# An antibody against a DUF3606 domain-containing protein

An arginine on one helix of this DUF3606 domain-containing protein faces both chains of the starting antibody Fv, with hydrophobic and acidic residues close by. Every structure and outcome here is computed, and none rests on a binding measurement.

Target sequence: MKDPIVRRVPADLSRIEISEQWQITFWMLTLHTTQDRLVRAVREAGPETESVRSWLDANPPARPPRD

Starting design: VH: EVKLVESGGGLVKPGGSLKLSCAASGFTLDDKSMSWVRQTADKRLEWVASIYTDGYIKYSGSVKGRFTISRDIARNILYLQMSSLRSEDTAMYYCARQGDLYTGLDYWGQGTLVTVSA VL: DVVVTQTPLSLPVSLGDQASISCRSSQSLRYSSSGSFLEWYLQKPGQSPKLLIYKASERFSGVPDRFSGSGSGTDFTLKISRVEAEDLGVYYCFQYYKGQYTFGGGTKLEIK

Predicted structure:
């Protein structure tokens, strides 16, 4: 039997770290966004999670997701 | 090979209008965020405007309401429509491409000179 | 608004010298434990600016390893370990954090 999958969770959920791929993946899934939009949101709003949430909400994507 | 070529600069009187073009090759404009950056005679650089891949647009406070950034994806041309020009808008205008997620403005054109003089 | 300040404004050097240019930000540019939104550009005479360093410390493709960037937060340094003639020109730091893009005032690297 395979061992259960161990999910990495960031130690500080109040700030977005995107230095490693697992962090990027975590935040993409948690915030329901793409990598490009995640990085742009951090650039535009700063790394505080609530600032990024607010930015993503205020700036919905103009192009719909791929089919 | 990525290449950016600006055109449309010239001499214009205060209150006038001018439209700058930036022809892009080696990539398509809907794949990369694009910016206009200007350089005054004292060599200071000032960001002017950006358009992102999803169509989101930002302007510096100094040009908001007077300049319009746009793009024609089919012709692969970035534009800057300038209106209500002032003497402080005199500068060399560059278009520049933003690279991948963390890289900055990785390719710049040669610039086009705009002179606003009475 | 975030202000970045470069020092010195002019840096006379001899070829082969080490050069050091400072950029200080009015607010932290740190976006992660390992990264800050700070870039360095070189504009050689008669040319457009060229990207040298991004994320404060990462060399852009084709940039010689004699260029190094350091710093995190508010204080950043660009070092050139052995200045060559092709390195002369004006150096700019650049930040784009919390929605505004701001260049430093420039540092002219020139021969004594």
């Amino acid at each position: 039997m395979k061992d259960p999958i161990v999910r990495r969770v960031p130690a500080d959920l109040s700030r977005i770290e995107i230095s490693e791929q697992w962090q990027i993946t975590f935040w993409m899934l948690t915030l329901h966004t793409t990598q490009d939009r995640l990085v742009r949101a951090v650039r535009e709003a700063g790394p505080e999670t609530e600032s990024v949430r607010s930015w993503l909400d205020a700036n919905p994507p103009a192009r719909p997701p791929r089919d | 090979e990525v290449k950016l070529v600006e055109s449309g600069g010239g001499l214009v009187k205060p209150g006038g209008s001018l439209k700058l073009s930036c022809a892009a090759s080696g990539f398509t404009l809907d794949d990369k965020s694009m910016s206009w950056v200007r350089q005054t005679a004292d060599k200071r650089l000032e960001w002017v405007a950006s358009i992102y891949t999803d169509g989101y647009i930002k302007y510096s406070g100094s040009v908001k309401g007077r300049f319009t950034i746009s793009r024609d994806i089919a012709r692969n041309i970035l534009y800057l429509q300038m209106s209500s020009l002032r003497s402080e808008d005199t500068a060399m205008y560059y278009c520049a491409r933003q690279g991948d997620l963390y890289t900055g403005l990785d390719y710049w054109g040669q610039g086009t000179l705009v002179t606003v003089s009475a | 608004d975030v202000v970045v300040t470069q020092t010195p404004l002019s840096l006379p050097v001899s070829l082969g010298d080490q050069a050091s240019i400072s950029c200080r930000s009015s607010q932290s540019l740190r976006y992660s434990s390992s990264g800050s939104f700070l870039e360095w550009y070189l504009q050689k005479p008669g040319q457009s600016p060229k990207l040298l360093i991004y994320k404060a410390s990462e060399r852009f493709s084709g940039v010689p390893d004699r260029f190094s960037g350091s710093g995190s937060g508010t204080d950043f340094t660009l070092k050139i370990s052995r200045v060559e003639a092709e390195d002369l020109g004006v150096y700019y730091c650049f930040q784009y954090y919390k929605g505004q893009y701001t260049f430093g005032g420039g540092t002219k690297l020139e021969i004594k």

Heavy-chain residues carry the prefix H:, light-chain residues L:, and target residues none. Numbering is sequential along each chain, not by an antibody scheme. Each step is compared with the parent sequence, the best design up to that point.

## Light-chain loops and CDR-H2

L:Y97, in CDR-L3, rests against G46 just past the helix. Does L:Y97F help or harm? It helps predicted binding and is carried forward. The phenylalanine packs on V42 and R43 as well as G46, suggesting that the ring settles better without its hydroxyl.

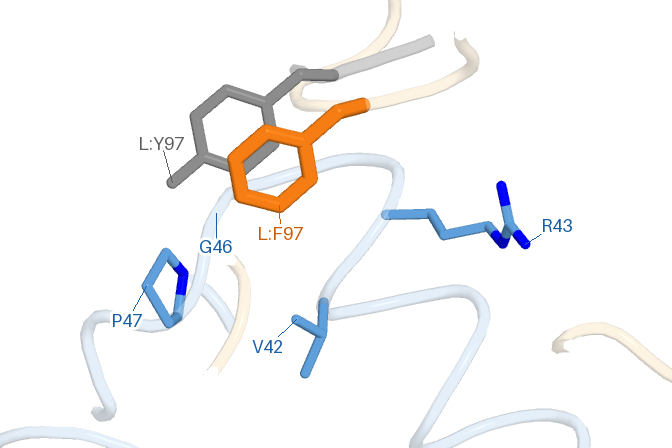
L:Y97F near V42, R43, G46 and P47, with the old side chain gray, the new one orange and target residues blue. Each close-up shows one of several predicted models, with close polar atoms joined by dashes; the text follows the consensus of the predictions, so the two can differ.

In CDR-H2, H:Y52 packs on R40, while H:D54 forms salt bridges with R37 and R40 and also contacts P61 and A62. Can H:Y52F + H:D54L be ordered without risking binding? No, predicted binding falls sharply. No reliable pose emerges. Removing an acid from beside the arginines is a plausible cause, but the edits are not separated.

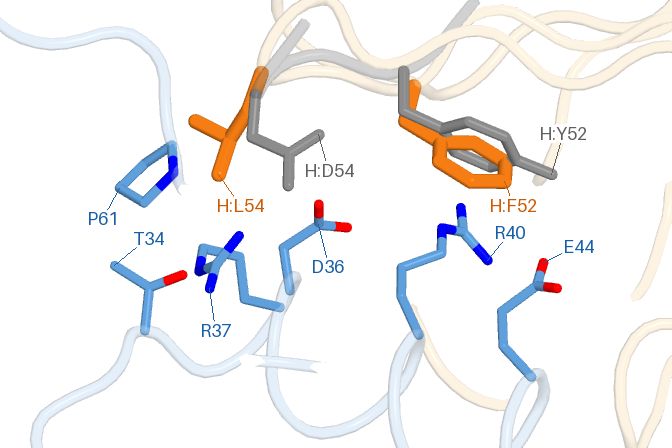
H:Y52F + H:D54L near D36, R37, R40, E44 and P61.

L:S33, in CDR-L1, hydrogen-bonds to E17, and L:F97 covers V42, R43 and G46. Is L:S33G + L:F97L predicted to bind more strongly? No, far more weakly. The model cannot place the antibody with confidence, and either the lost hydroxyl or the lost ring could be responsible.

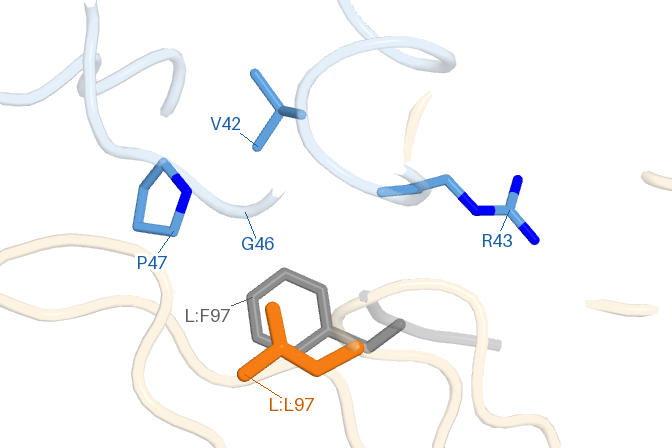
L:F97L near V42, R43, G46 and P47.

H:Y52 lies against R40, and L:S34 hydrogen-bonds to S19. What is the call on H:Y52L + L:S34G? Cut it; modelled binding worsens. Leucine still reaches R40, but glycine makes no lasting contact. The cost may come from that missing hydrogen bond or from losing a flat ring against arginine.

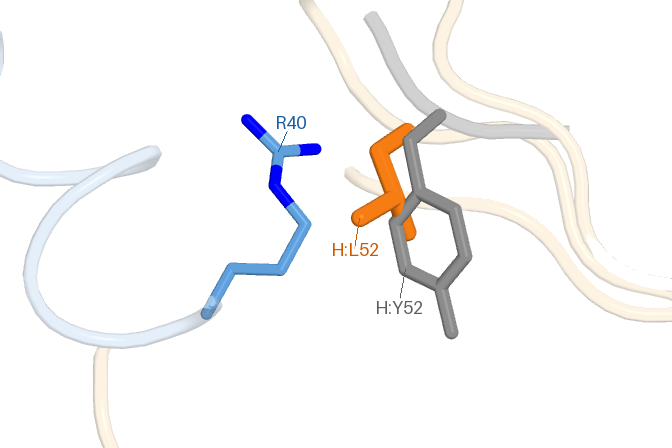
H:Y52L beside R40.

## Along the helix from D36 to E44

L:F37, in CDR-L1, packs on R43. Is L:F37Q enhancing, neutral or detrimental? Detrimental to predicted affinity. Glutamine only grazes R43, and neighboring contacts rearrange, with L:Y31 leaving I18. The ring probably both supports the arginine and positions the loop.

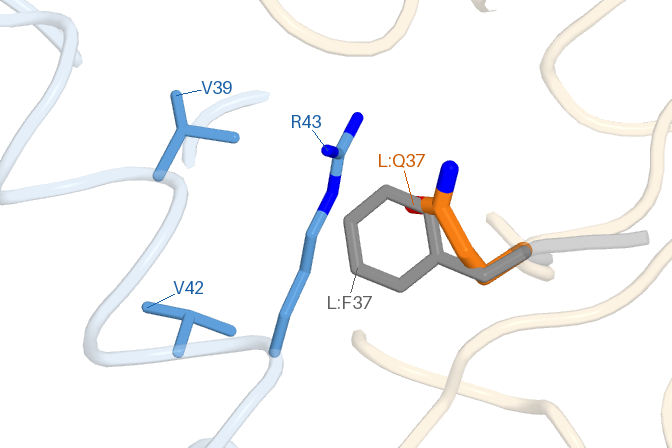
L:F37Q near V39, V42 and R43.

H:L101, in CDR-H3, packs on D36, V39 and R40, and its backbone bonds to R43. In CDR-L3, L:K98 touches G46 and pairs with the R43 backbone, while L:Y101 hydrogen-bonds to E44. Would you keep H:L101F + L:K98R + L:Y101R? Keep it; predicted binding improves, and it becomes the parent sequence. H:F101 packs on Q35 and V39, L:R98 adds a salt bridge to E48, and L:R101 forms one with E44. Matching these acids may explain the gain, though no edit is isolated.

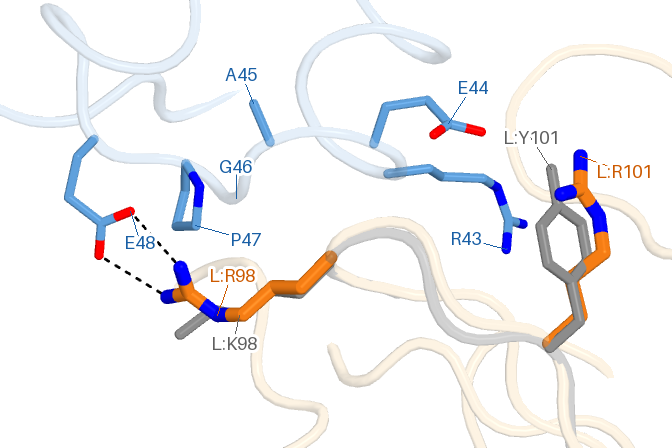
L:K98R + L:Y101R near R43, E44, G46 and E48.

H:D54 still pairs with R37 and R40. Does H:D54W help or harm? It harms modelled binding. Tryptophan spreads over D36, R37, R40, W55 and P61 but cannot form the salt bridges. Charge seems to matter more here than covered surface.

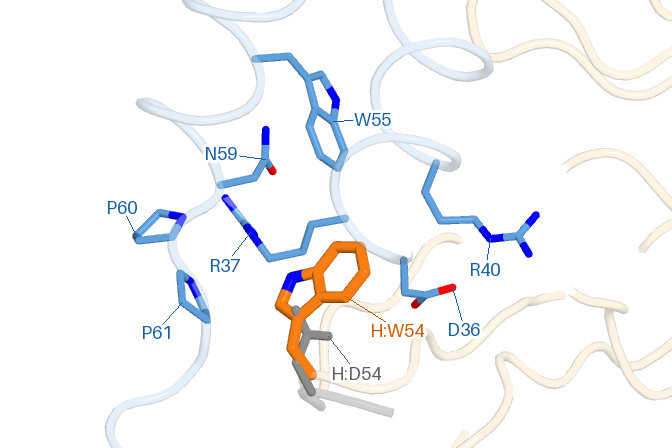
H:D54W near D36, R37, R40, W55 and P61.

H:Y56, in CDR-H2, contacts R40, W55 and N59, while H:Y102, in CDR-H3, contacts I18 and R43. Can H:Y56G + H:Y102P be ordered without risking binding? Yes, binding is expected to improve, and both edits stay. The new residues hardly touch the target, but H:T53 gains a hydrogen bond to D36, and H:D54 regains contact with P61 and A62. Shedding bulk may let CDR-H2 sit better, although either edit could be responsible.

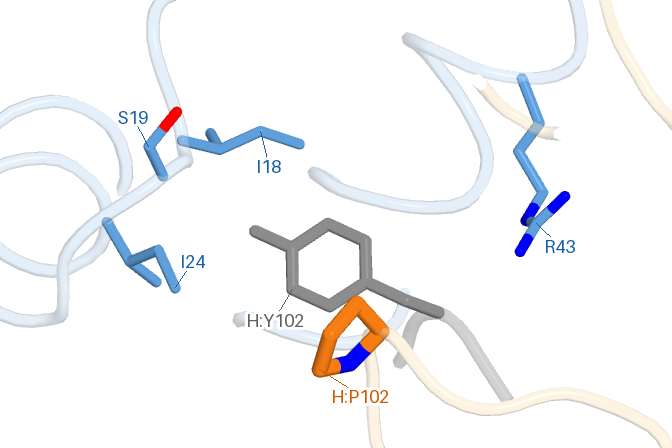
H:Y102P near I18, S19, I24 and R43.

## The turn at G46 and P47

L:F97 now packs on G46 and P47. Is L:F97S predicted to bind more strongly? No, much more weakly. Serine leaves the turn and only brushes R43, which loses its salt bridge with L:E39 and its bond to the L:Y96 backbone. The ring probably steadies that wider network.

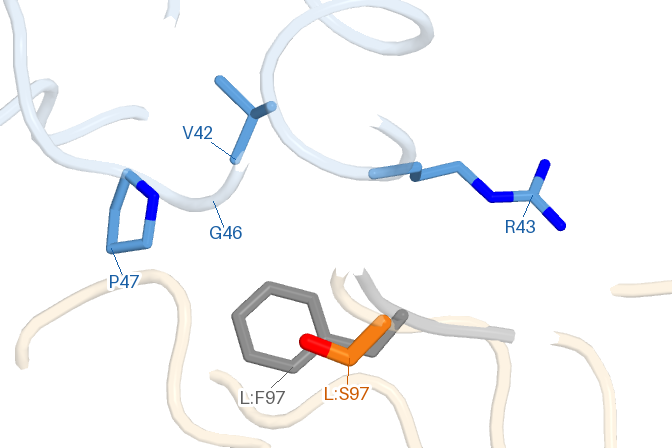
L:F97S near V42, R43, G46 and P47.

H:D30, in CDR-H1, forms a salt bridge with R66, and L:F97 covers the turn. What is the call on H:D30G + L:F97I? Cut it; predicted binding worsens greatly. Glycine gives up its target contact, isoleucine scarcely reaches R43, and the L:E39 salt bridge disappears. The resemblance to L:F97S suggests that hydrophobicity cannot replace the ring, though H:D30G may contribute.

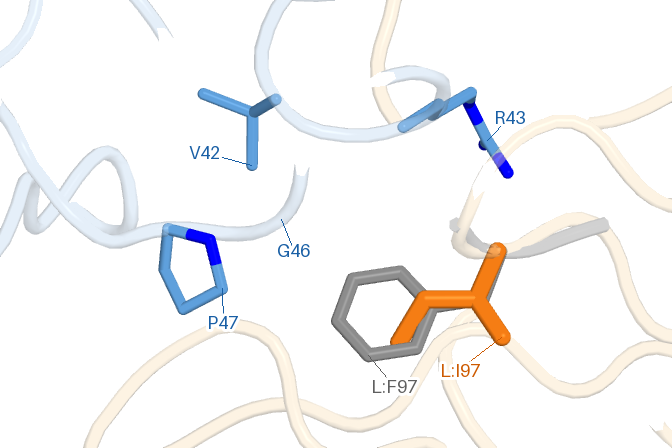
L:F97I near V42, R43, G46 and P47.

## The I18 loop and the surroundings of R43

H:F101 packs on I18, I24 and V39, and L:S32, in CDR-L1, hydrogen-bonds to S19. How would you classify H:F101Y + L:S32E? As enhancing predicted affinity, so both edits are carried forward. Tyrosine keeps the packing and adds a hydrogen bond to the I18 backbone. Glutamate bonds to the backbone of I18 and S19, despite the like charge of E17 nearby. Both plausibly satisfy exposed backbone groups, so the credit cannot be divided.

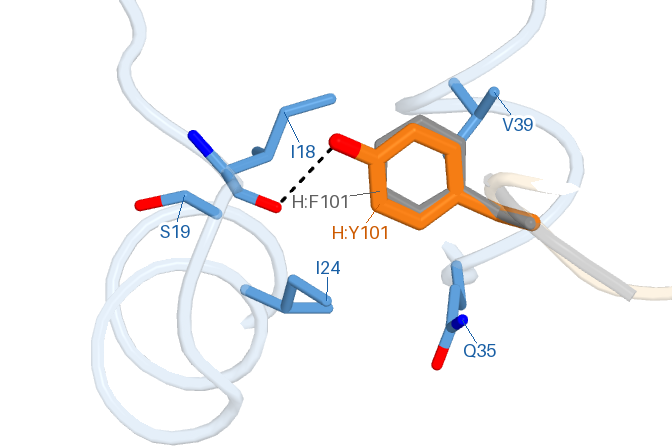
H:F101Y near I18, S19, I24, Q35 and V39.

In CDR-L1, L:Y31 packs on I18 and V42, and L:E39 pairs with R43. Would you keep L:Y31W + L:E39D? Drop it; modelled binding suffers. Tryptophan adds P47 to its contacts, but L:F97 loses G46, and aspartate no longer holds R43. The shorter acid may fall out of reach, or the larger ring may crowd the turn.

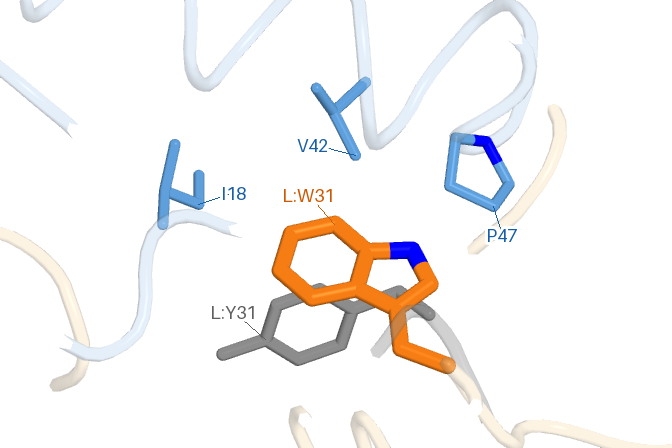
L:Y31W near I18, V42 and P47.

H:I57, in CDR-H2, just brushes R40, whereas L:Y96, in CDR-L3, packs on and hydrogen-bonds to R43 and E44. Does H:I57E + L:Y96G help or harm? It harms predicted binding. The glutamate stays peripheral, glycine keeps little contact, and R43 loses its links to L:E39 and L:G99. The missing tyrosine is the likelier cause.

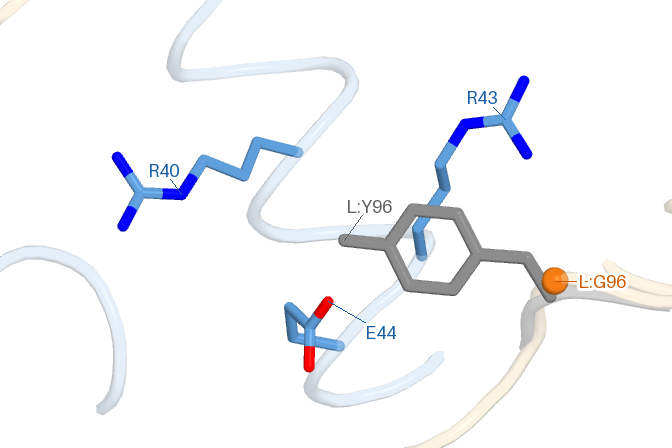
L:Y96G near R40, R43 and E44.

H:Y52 packs on R40, L:E32 grips the loop from E17 to S19, and L:K55, in CDR-L2, grazes S19. Can H:Y52W + L:E32Y + L:K55I be ordered without risking binding? No, a large drop is predicted. Tryptophan still meets R40, tyrosine only packs on E17, and isoleucine has no stable contact. The lost hydrogen bonds to the loop backbone may explain part of the fall.

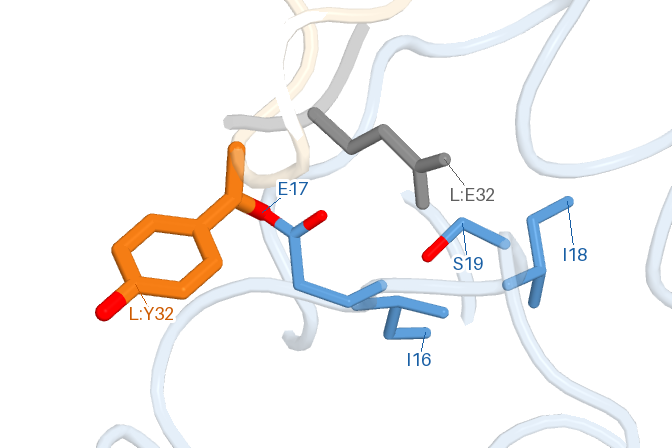
L:E32Y near I16, E17, I18 and S19.

H:T103, in CDR-H3, lightly touches R43, L:Y96 holds R43 and E44, and L:R98 pairs with E48. Is H:T103N + L:Y96E + L:R98Y predicted to bind more strongly? No, far more weakly. Asparagine remains marginal. L:E96 pairs with R43 but sits near the like-charged E44, and the L:E39 salt bridge vanishes. L:Y98 packs on A45 and G46 but gives up E48. The new charge pattern probably suits this acidic stretch poorly.

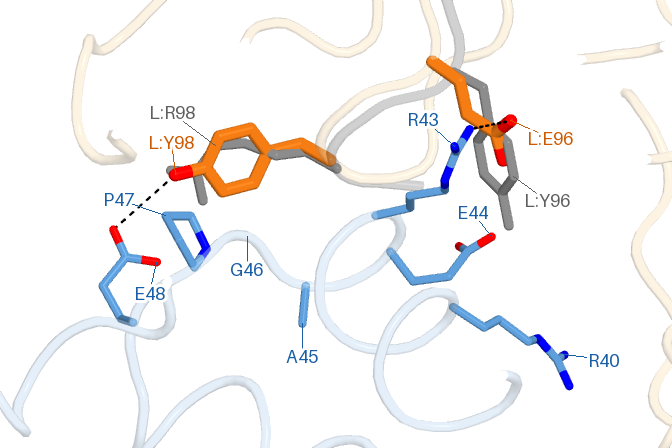
L:Y96E + L:R98Y near R43, E44, A45, G46 and E48.

L:Y31 packs on I18 and V42, L:S34 grazes S19, and L:G99, in CDR-L3, bonds backbone to backbone with R43 and E44. What is the call on L:Y31F + L:S34T + L:G99S? Cut it; computed binding worsens. L:S99 adds a hydrogen bond to E44 and L:T34 stays marginal, but L:F31 loses V42 and L:S33 releases E17. A shift in CDR-L1 may outweigh the new bond.

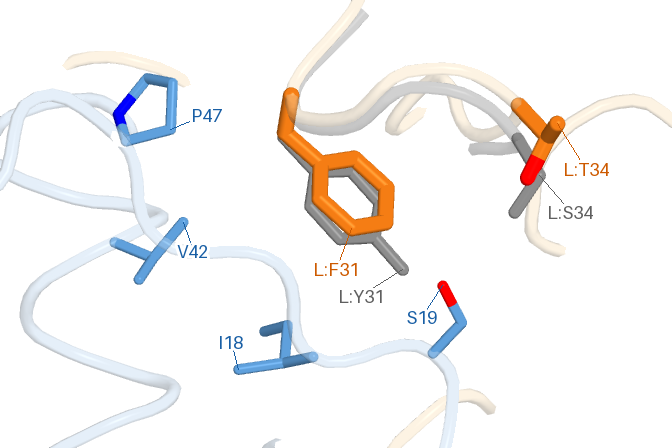
L:Y31F + L:S34T near I18, S19, V42 and P47.

## What this target wants from a binder

The best design carries H:Y56G + H:L101Y + H:Y102P + L:S32E + L:Y97F + L:K98R + L:Y101R. It is predicted to bind far better than the start, with a confidently modelled interface.

Final design: VH: EVKLVESGGGLVKPGGSLKLSCAASGFTLDDKSMSWVRQTADKRLEWVASIYTDGGIKYSGSVKGRFTISRDIARNILYLQMSSLRSEDTAMYYCARQGDYPTGLDYWGQGTLVTVSA VL: DVVVTQTPLSLPVSLGDQASISCRSSQSLRYESSGSFLEWYLQKPGQSPKLLIYKASERFSGVPDRFSGSGSGTDFTLKISRVEAEDLGVYYCFQYFRGQRTFGGGTKLEIK

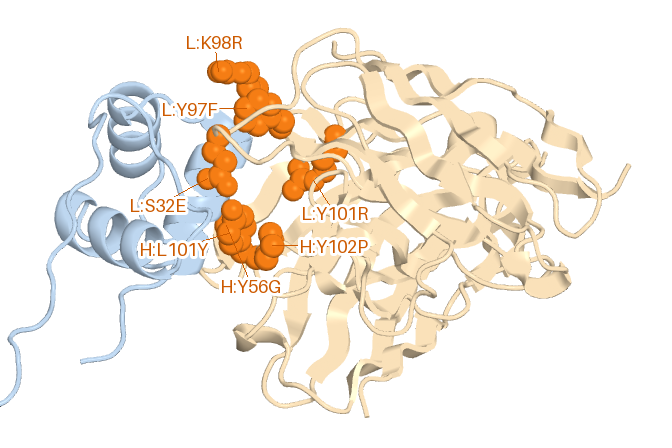
The final complex, with the target pale blue, the binder pale orange and side chains that differ from the start as orange spheres.

The predictions favor surrounding R43 with the rings of L:F37 and L:Y96, the acid L:E39 and backbone hydrogen bonds from CDR-L3. Single edits give the clearest support for phenylalanine at L:97 against the G46 turn, phenylalanine at L:37, and aspartate at H:54 facing R37 and R40.

Combined edits suggest, less firmly, positive charge at L:98 and L:101 toward E48 and E44, although the L:R101 salt bridge is not among the final contacts. They also favor tyrosine at H:101 over I18, I24 and V39, hydrogen bonds from L:E32 and L:S33 to the I18 loop, and retaining H:Y52 and L:Y31. Large rings appear dispensable at H:56 and H:102.

The predictions argue against trading salt bridges for bulk, removing the rings around R43 and G46, or placing an acid at L:96 beside E44.